The target is a 4Fe-4S dicluster domain-containing protein from Bacillota, or possibly one domain of it: MDIKQEKPLTEKTEKPHPLSAMPKSKHIVVDTEACGGCLTCEFACSARHFEGVCNADYSAIQIGADMLDYHFDAAVCRQCRSASCVAVCKKGALKFDEHTGARYVDKELCIGCGLCVKACPFSDEKNPLIRRVRIGKKQVIVKCDLCHGFEDGPLCIKICPKQAVSLK

The starting binder is a nanobody (VHH): EVQLVESGGGLVQAGGSLRLSCVASGITIGSNTLAWYRQPPGNERDWVATINDSDIKYADSVKGRFTVSRDNAKNTLYLQMNSLEPEDTATYYCWDTDNRIWGQGTLVTVSS

Residues are numbered sequentially along each chain, without an antibody numbering scheme. Nothing here is measured: every structure and every outcome is a prediction.

The site combines helical target residues, including S84, A87, V88, K118 and A119, with loops around R81 and C120 to S123. The nanobody meets it largely through its framework. Binder W47 lies across target S82, A83, S84 and A87 and hydrogen bonds to S82, while binder Y37 hydrogen bonds to target S84. Binder Y37, W95 and W102 gather around target P121, binder R45 rests against target F122, and binder D46 pairs with target R81. In CDR3, T97 touches target K118, D98 forms a salt bridge with it, and R100 hydrogen bonds to the backbone of target K118, C120 and S123.

Each mutant alters the binder and is compared with the running best, initially this starting design.

K57W/T97L is much less likely to bind, by the model. In CDR2, K57 only grazes target A87, while T97 sits against target K118. With both enlarged, the binder cannot be placed reliably. Crowding is plausible, but neither mutation can be blamed individually.

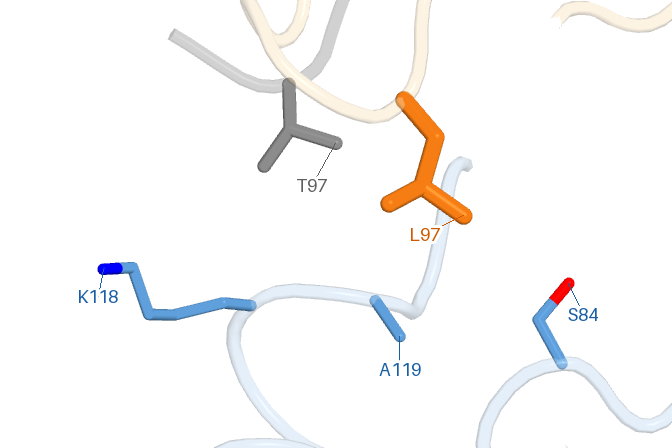
T97L beside target S84, K118 and A119, with the old side chain in gray, the new one in orange and target residues in blue. In every panel, a dashed line is a polar contact in that particular model; the discussion ignores those that don't recur across predictions.

T33D is predicted to improve binding. T33, in CDR1, has no consistent contact with the target, whereas aspartate forms a salt bridge with target K118. Giving this lysine another acidic partner apparently outweighs the loss of binder R100's hydrogen bond to its backbone. This mutant becomes the running best.

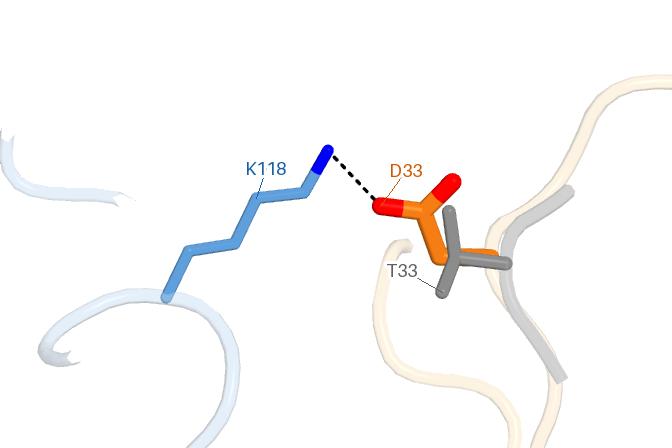
T33D and target K118.

With R100S, computed binding goes down sharply. The arginine hydrogen bonds to the backbone of target C120 and S123, and without it the model finds no dependable arrangement. Serine is probably too short to reach those atoms. R100 stays.

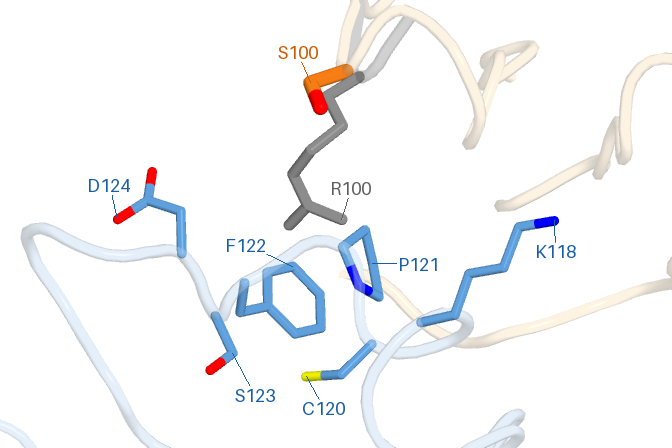
R100S laid onto the earlier design's pose, near target K118 and C120 to D124.

K57F leaves predicted binding about the same. Phenylalanine turns a glancing contact with target A87 into nonpolar contact with both A87 and V88, but a salt bridge between binder E44 and target R78 disappears. The changes may offset each other, and the mutation is not kept.

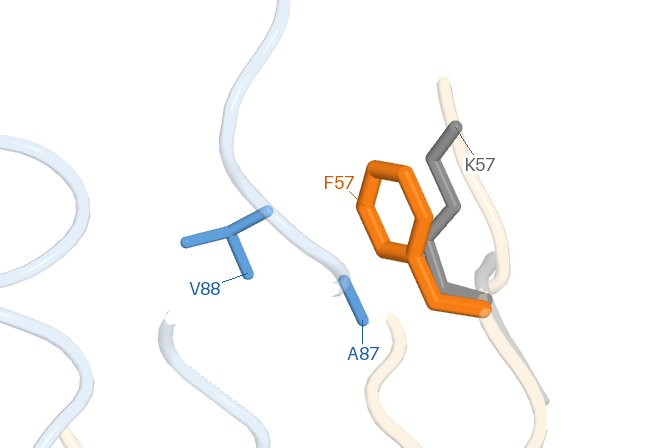
K57F beside target A87 and V88.

T97M is predicted to destabilize the complex. Methionine keeps the contact with target K118 and adds A119. Elsewhere, binder N52 hydrogen bonds to target K90, K57 settles against target A87, and R100 regains the K118 backbone, while W47 loses its backbone-to-backbone hydrogen bond with target S82. The contacts alone do not explain the loss, though the longer side chain may fit poorly. T97 is retained.

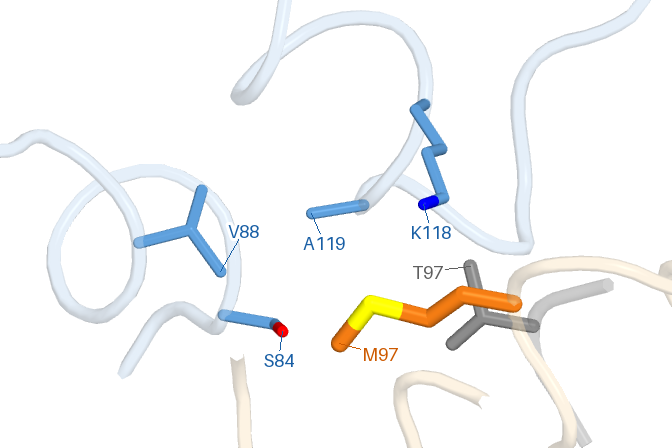
T97M among target S84, V88, K118 and A119.

D33R/D98G brings a large predicted loss. Both aspartates form salt bridges with target K118, and the mutant removes them while putting a positive charge near that lysine. No reliable complex emerges. Lost attraction and added repulsion are reasonable explanations, although this mutant cannot separate them.

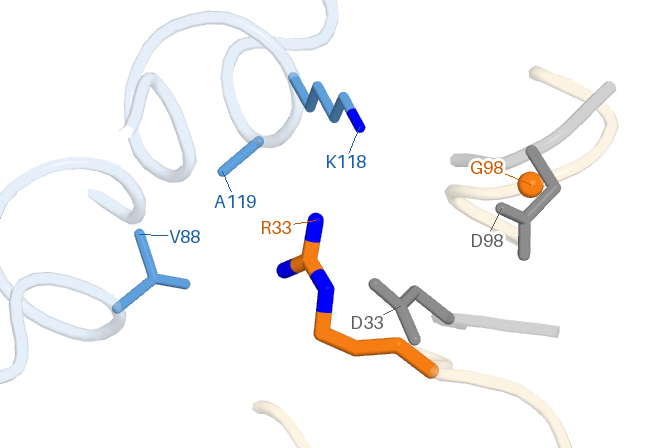
D33R/D98G near target V88, K118 and A119.

D98Y is predicted to impair binding severely. Tyrosine finds no lasting contact in place of the salt bridge to target K118. The binder moves, D33 loses its own bridge to K118, and new contacts from binder S61 to target L19 and binder E87 to target S20 evidently fail to compensate.

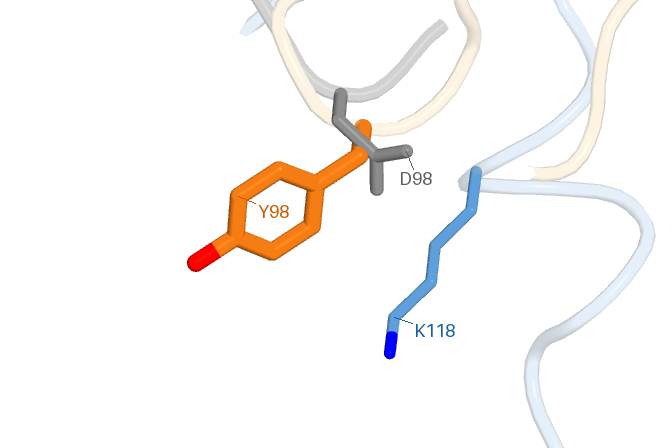
D98Y and target K118.

Computed binding also falls steeply with D98W. Tryptophan does lie against target K118, but cannot form the salt bridge. Either charge or bulk could explain the two aromatic results, and D98 remains in the running best.

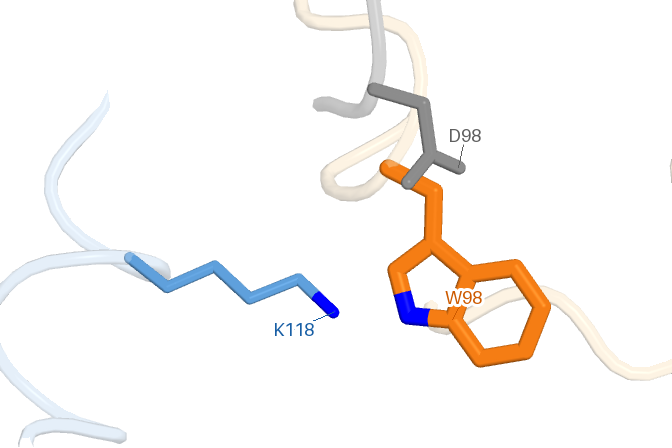
D98W and target K118.

D98N makes little predicted difference. Asparagine gives up the salt bridge and only brushes target K118, while binder R100 recovers its hydrogen bond to that residue's backbone. With D33 present, the charge at 98 therefore seems dispensable, which points to bulk as the likelier problem with the aromatics. The running best is unchanged.

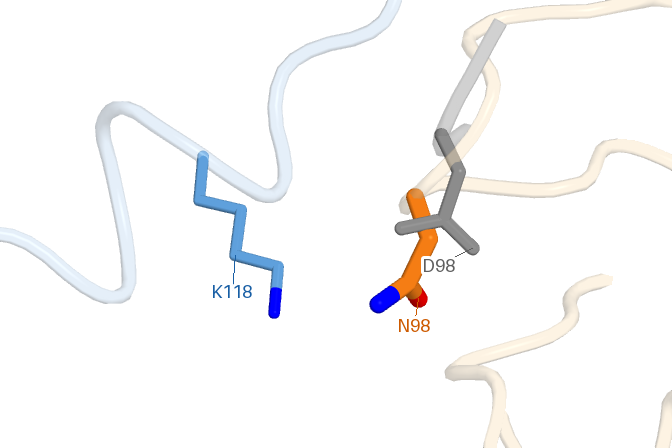
D98N and target K118.

S54G is a predicted gain. Neither serine nor glycine at this CDR2 position makes a sustained target contact, so the effect appears indirect. Binder N52 now meets target V88, K57 rests on target A87, and R100 bonds to the K118 backbone, although W47 loses its backbone-to-backbone bond with target S82. Glycine permits backbone angles that other residues disfavor and may let the loop settle better. The running best now carries T33D/S54G.

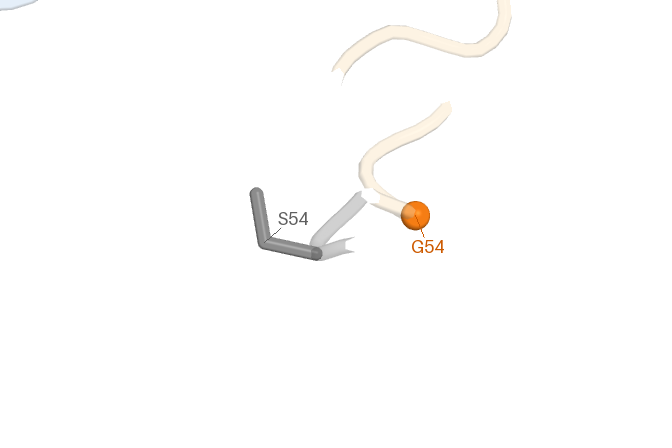
S54G, with no target residue close enough to be drawn.

T50K makes the nanobody far less likely to bind, by the model. T50, in CDR2, lightly contacts target S84 and V88, and the lysine mutant has no trustworthy placement. There is probably little room for a long, charged side chain against this uncharged patch, so T50 stays.

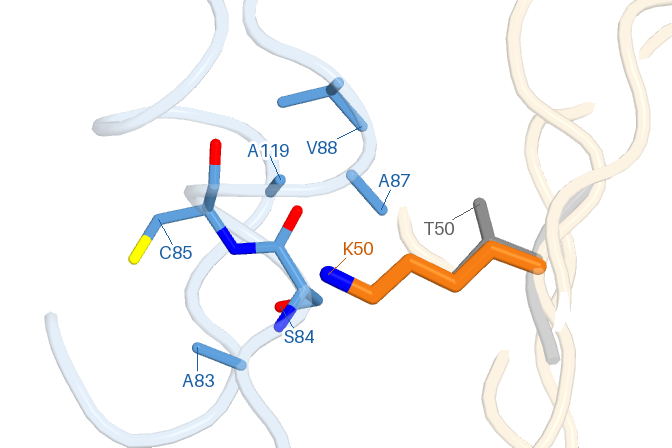
T50K laid onto the earlier design's pose, near target S84, A87, V88 and A119.

K57Y is predicted to destabilize the complex greatly. The binder repositions, and residue 57 leaves target A87 for K15 and H17. Binder D55 gains a salt bridge to target K15, and T97 reaches target A119. However, binder D33 loses its bridge to K118, R45 leaves F122, and W47 loses its remaining hydrogen bond to S82. The new contacts seem a poor trade, and the mutant is dropped.

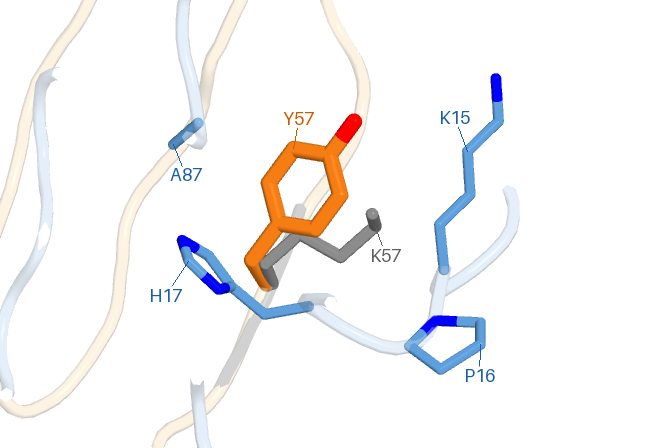
K57Y near target K15, P16, H17 and A87, with the old binder laid onto the new pose.

R100T sends computed binding far down. The arginine now bonds to the backbone of target K118, C120 and S123, and replacing it again leaves the complex without a reliable model. As with serine, a short hydroxyl side chain seems unable to match arginine's reach and multiple hydrogen bond donors. R100 is kept.

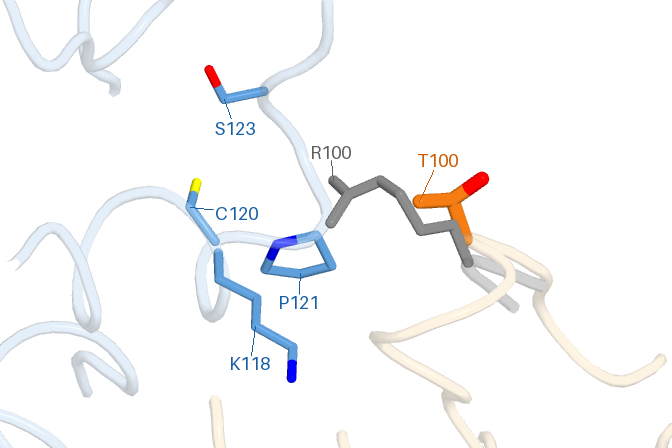
R100T laid onto the earlier design's pose, near target K118, C120, P121 and S123.

K57Y/T97A is predicted to bind about as well as the running best. Tyrosine now lies on target A87 and V88, and alanine preserves the contact with target K118. Binder D33, D46 and W95 gain close contacts with target K118, R81 and A119, respectively. Since K57Y alone is a large predicted loss, T97A appears to compensate, perhaps by leaving the binder room to seat itself. The pair is not carried forward.

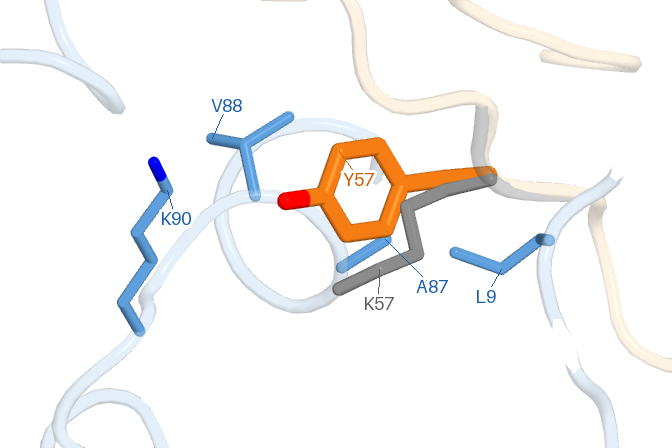
K57Y near target A87, V88 and K90, with the old binder laid onto the new pose.

With N52I, computed binding holds roughly steady. Asparagine at this CDR2 position touches target V88, and isoleucine extends that contact to L115 and A119. A hydrophobic side chain suits those neighbors chemically, but the added contact is not enough to displace the running best.

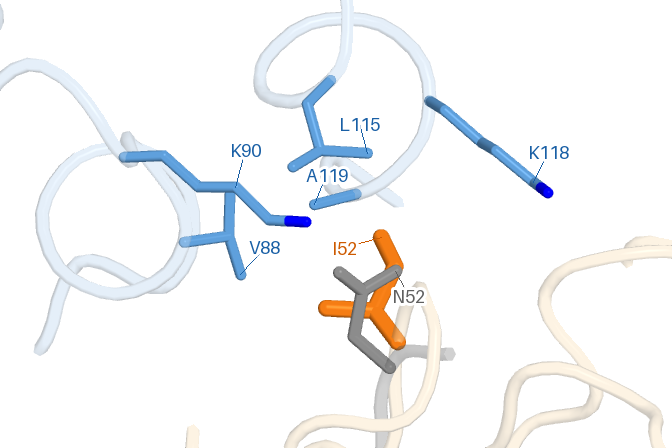
N52I among target V88, K90, L115, K118 and A119.

N52I/T97A is predicted to stabilize the complex. The binder shifts, with I52 lying against target V88, L115, K118 and A119 and A97 still touching K118. Binder D33 also presses against K118, and D53 reaches target K90 and L115. Because N52I alone is neutral, T97A makes the difference in this background, possibly by letting the isoleucine settle more fully. T97A is never tested alone, so its independent effect is unknown. This mutant becomes the running best.

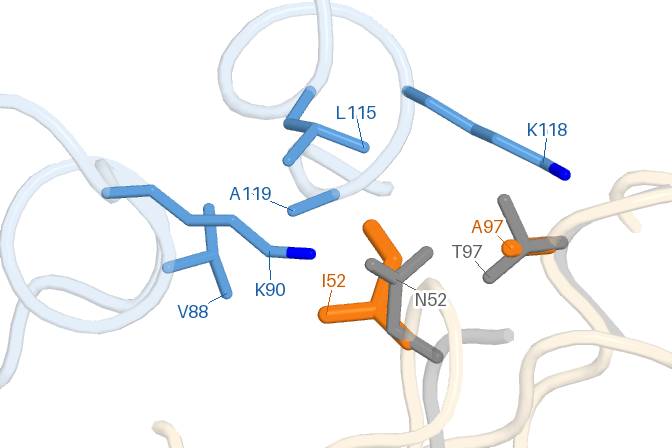
N52I/T97A among target V88, K90, L115, K118 and A119.

The overall best carries T33D/N52I/S54G/T97A, has a confidently modelled interface, and is predicted to bind far better than the starting design: EVQLVESGGGLVQAGGSLRLSCVASGITIGSNDLAWYRQPPGNERDWVATIIDGDIKYADSVKGRFTVSRDNAKNTLYLQMNSLEPEDTATYYCWDADNRIWGQGTLVTVSS

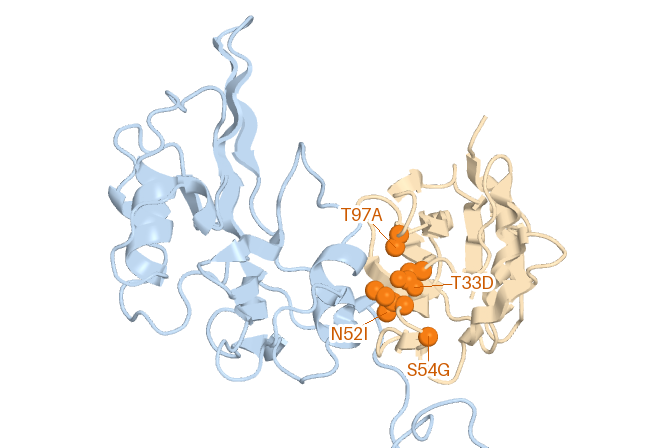
The whole final complex, with the target in pale blue, the binder in pale orange and side chains that differ from the start as orange spheres.

For this target, the predictions favor a binder that engages K118 from several directions: an acid at 33, a compact polar residue such as aspartate or asparagine at 98, and arginine at 100 to bond with the backbone of K118, C120 and S123. They favor hydrophobic isoleucine at 52, facing target V88, L115 and A119, when paired with alanine at 97, and glycine at 54.

The modelled interface also rests on binder residues that are never varied. The aromatics Y37, W95 and W102 surround target P121, and W47 covers target S82 to S84 and A87. Binder E44 and D46 pair with target R78 and R81, and binder D53 and D55 with target K90.

The predictions disfavor shortening R100, aromatics at 98, lengthening residue 97, lysine at 50, and stripping both acids from around target K118. Aromatics at 57 offer no predicted gain and, depending on the rest of the binder, can pull it away from its main contacts.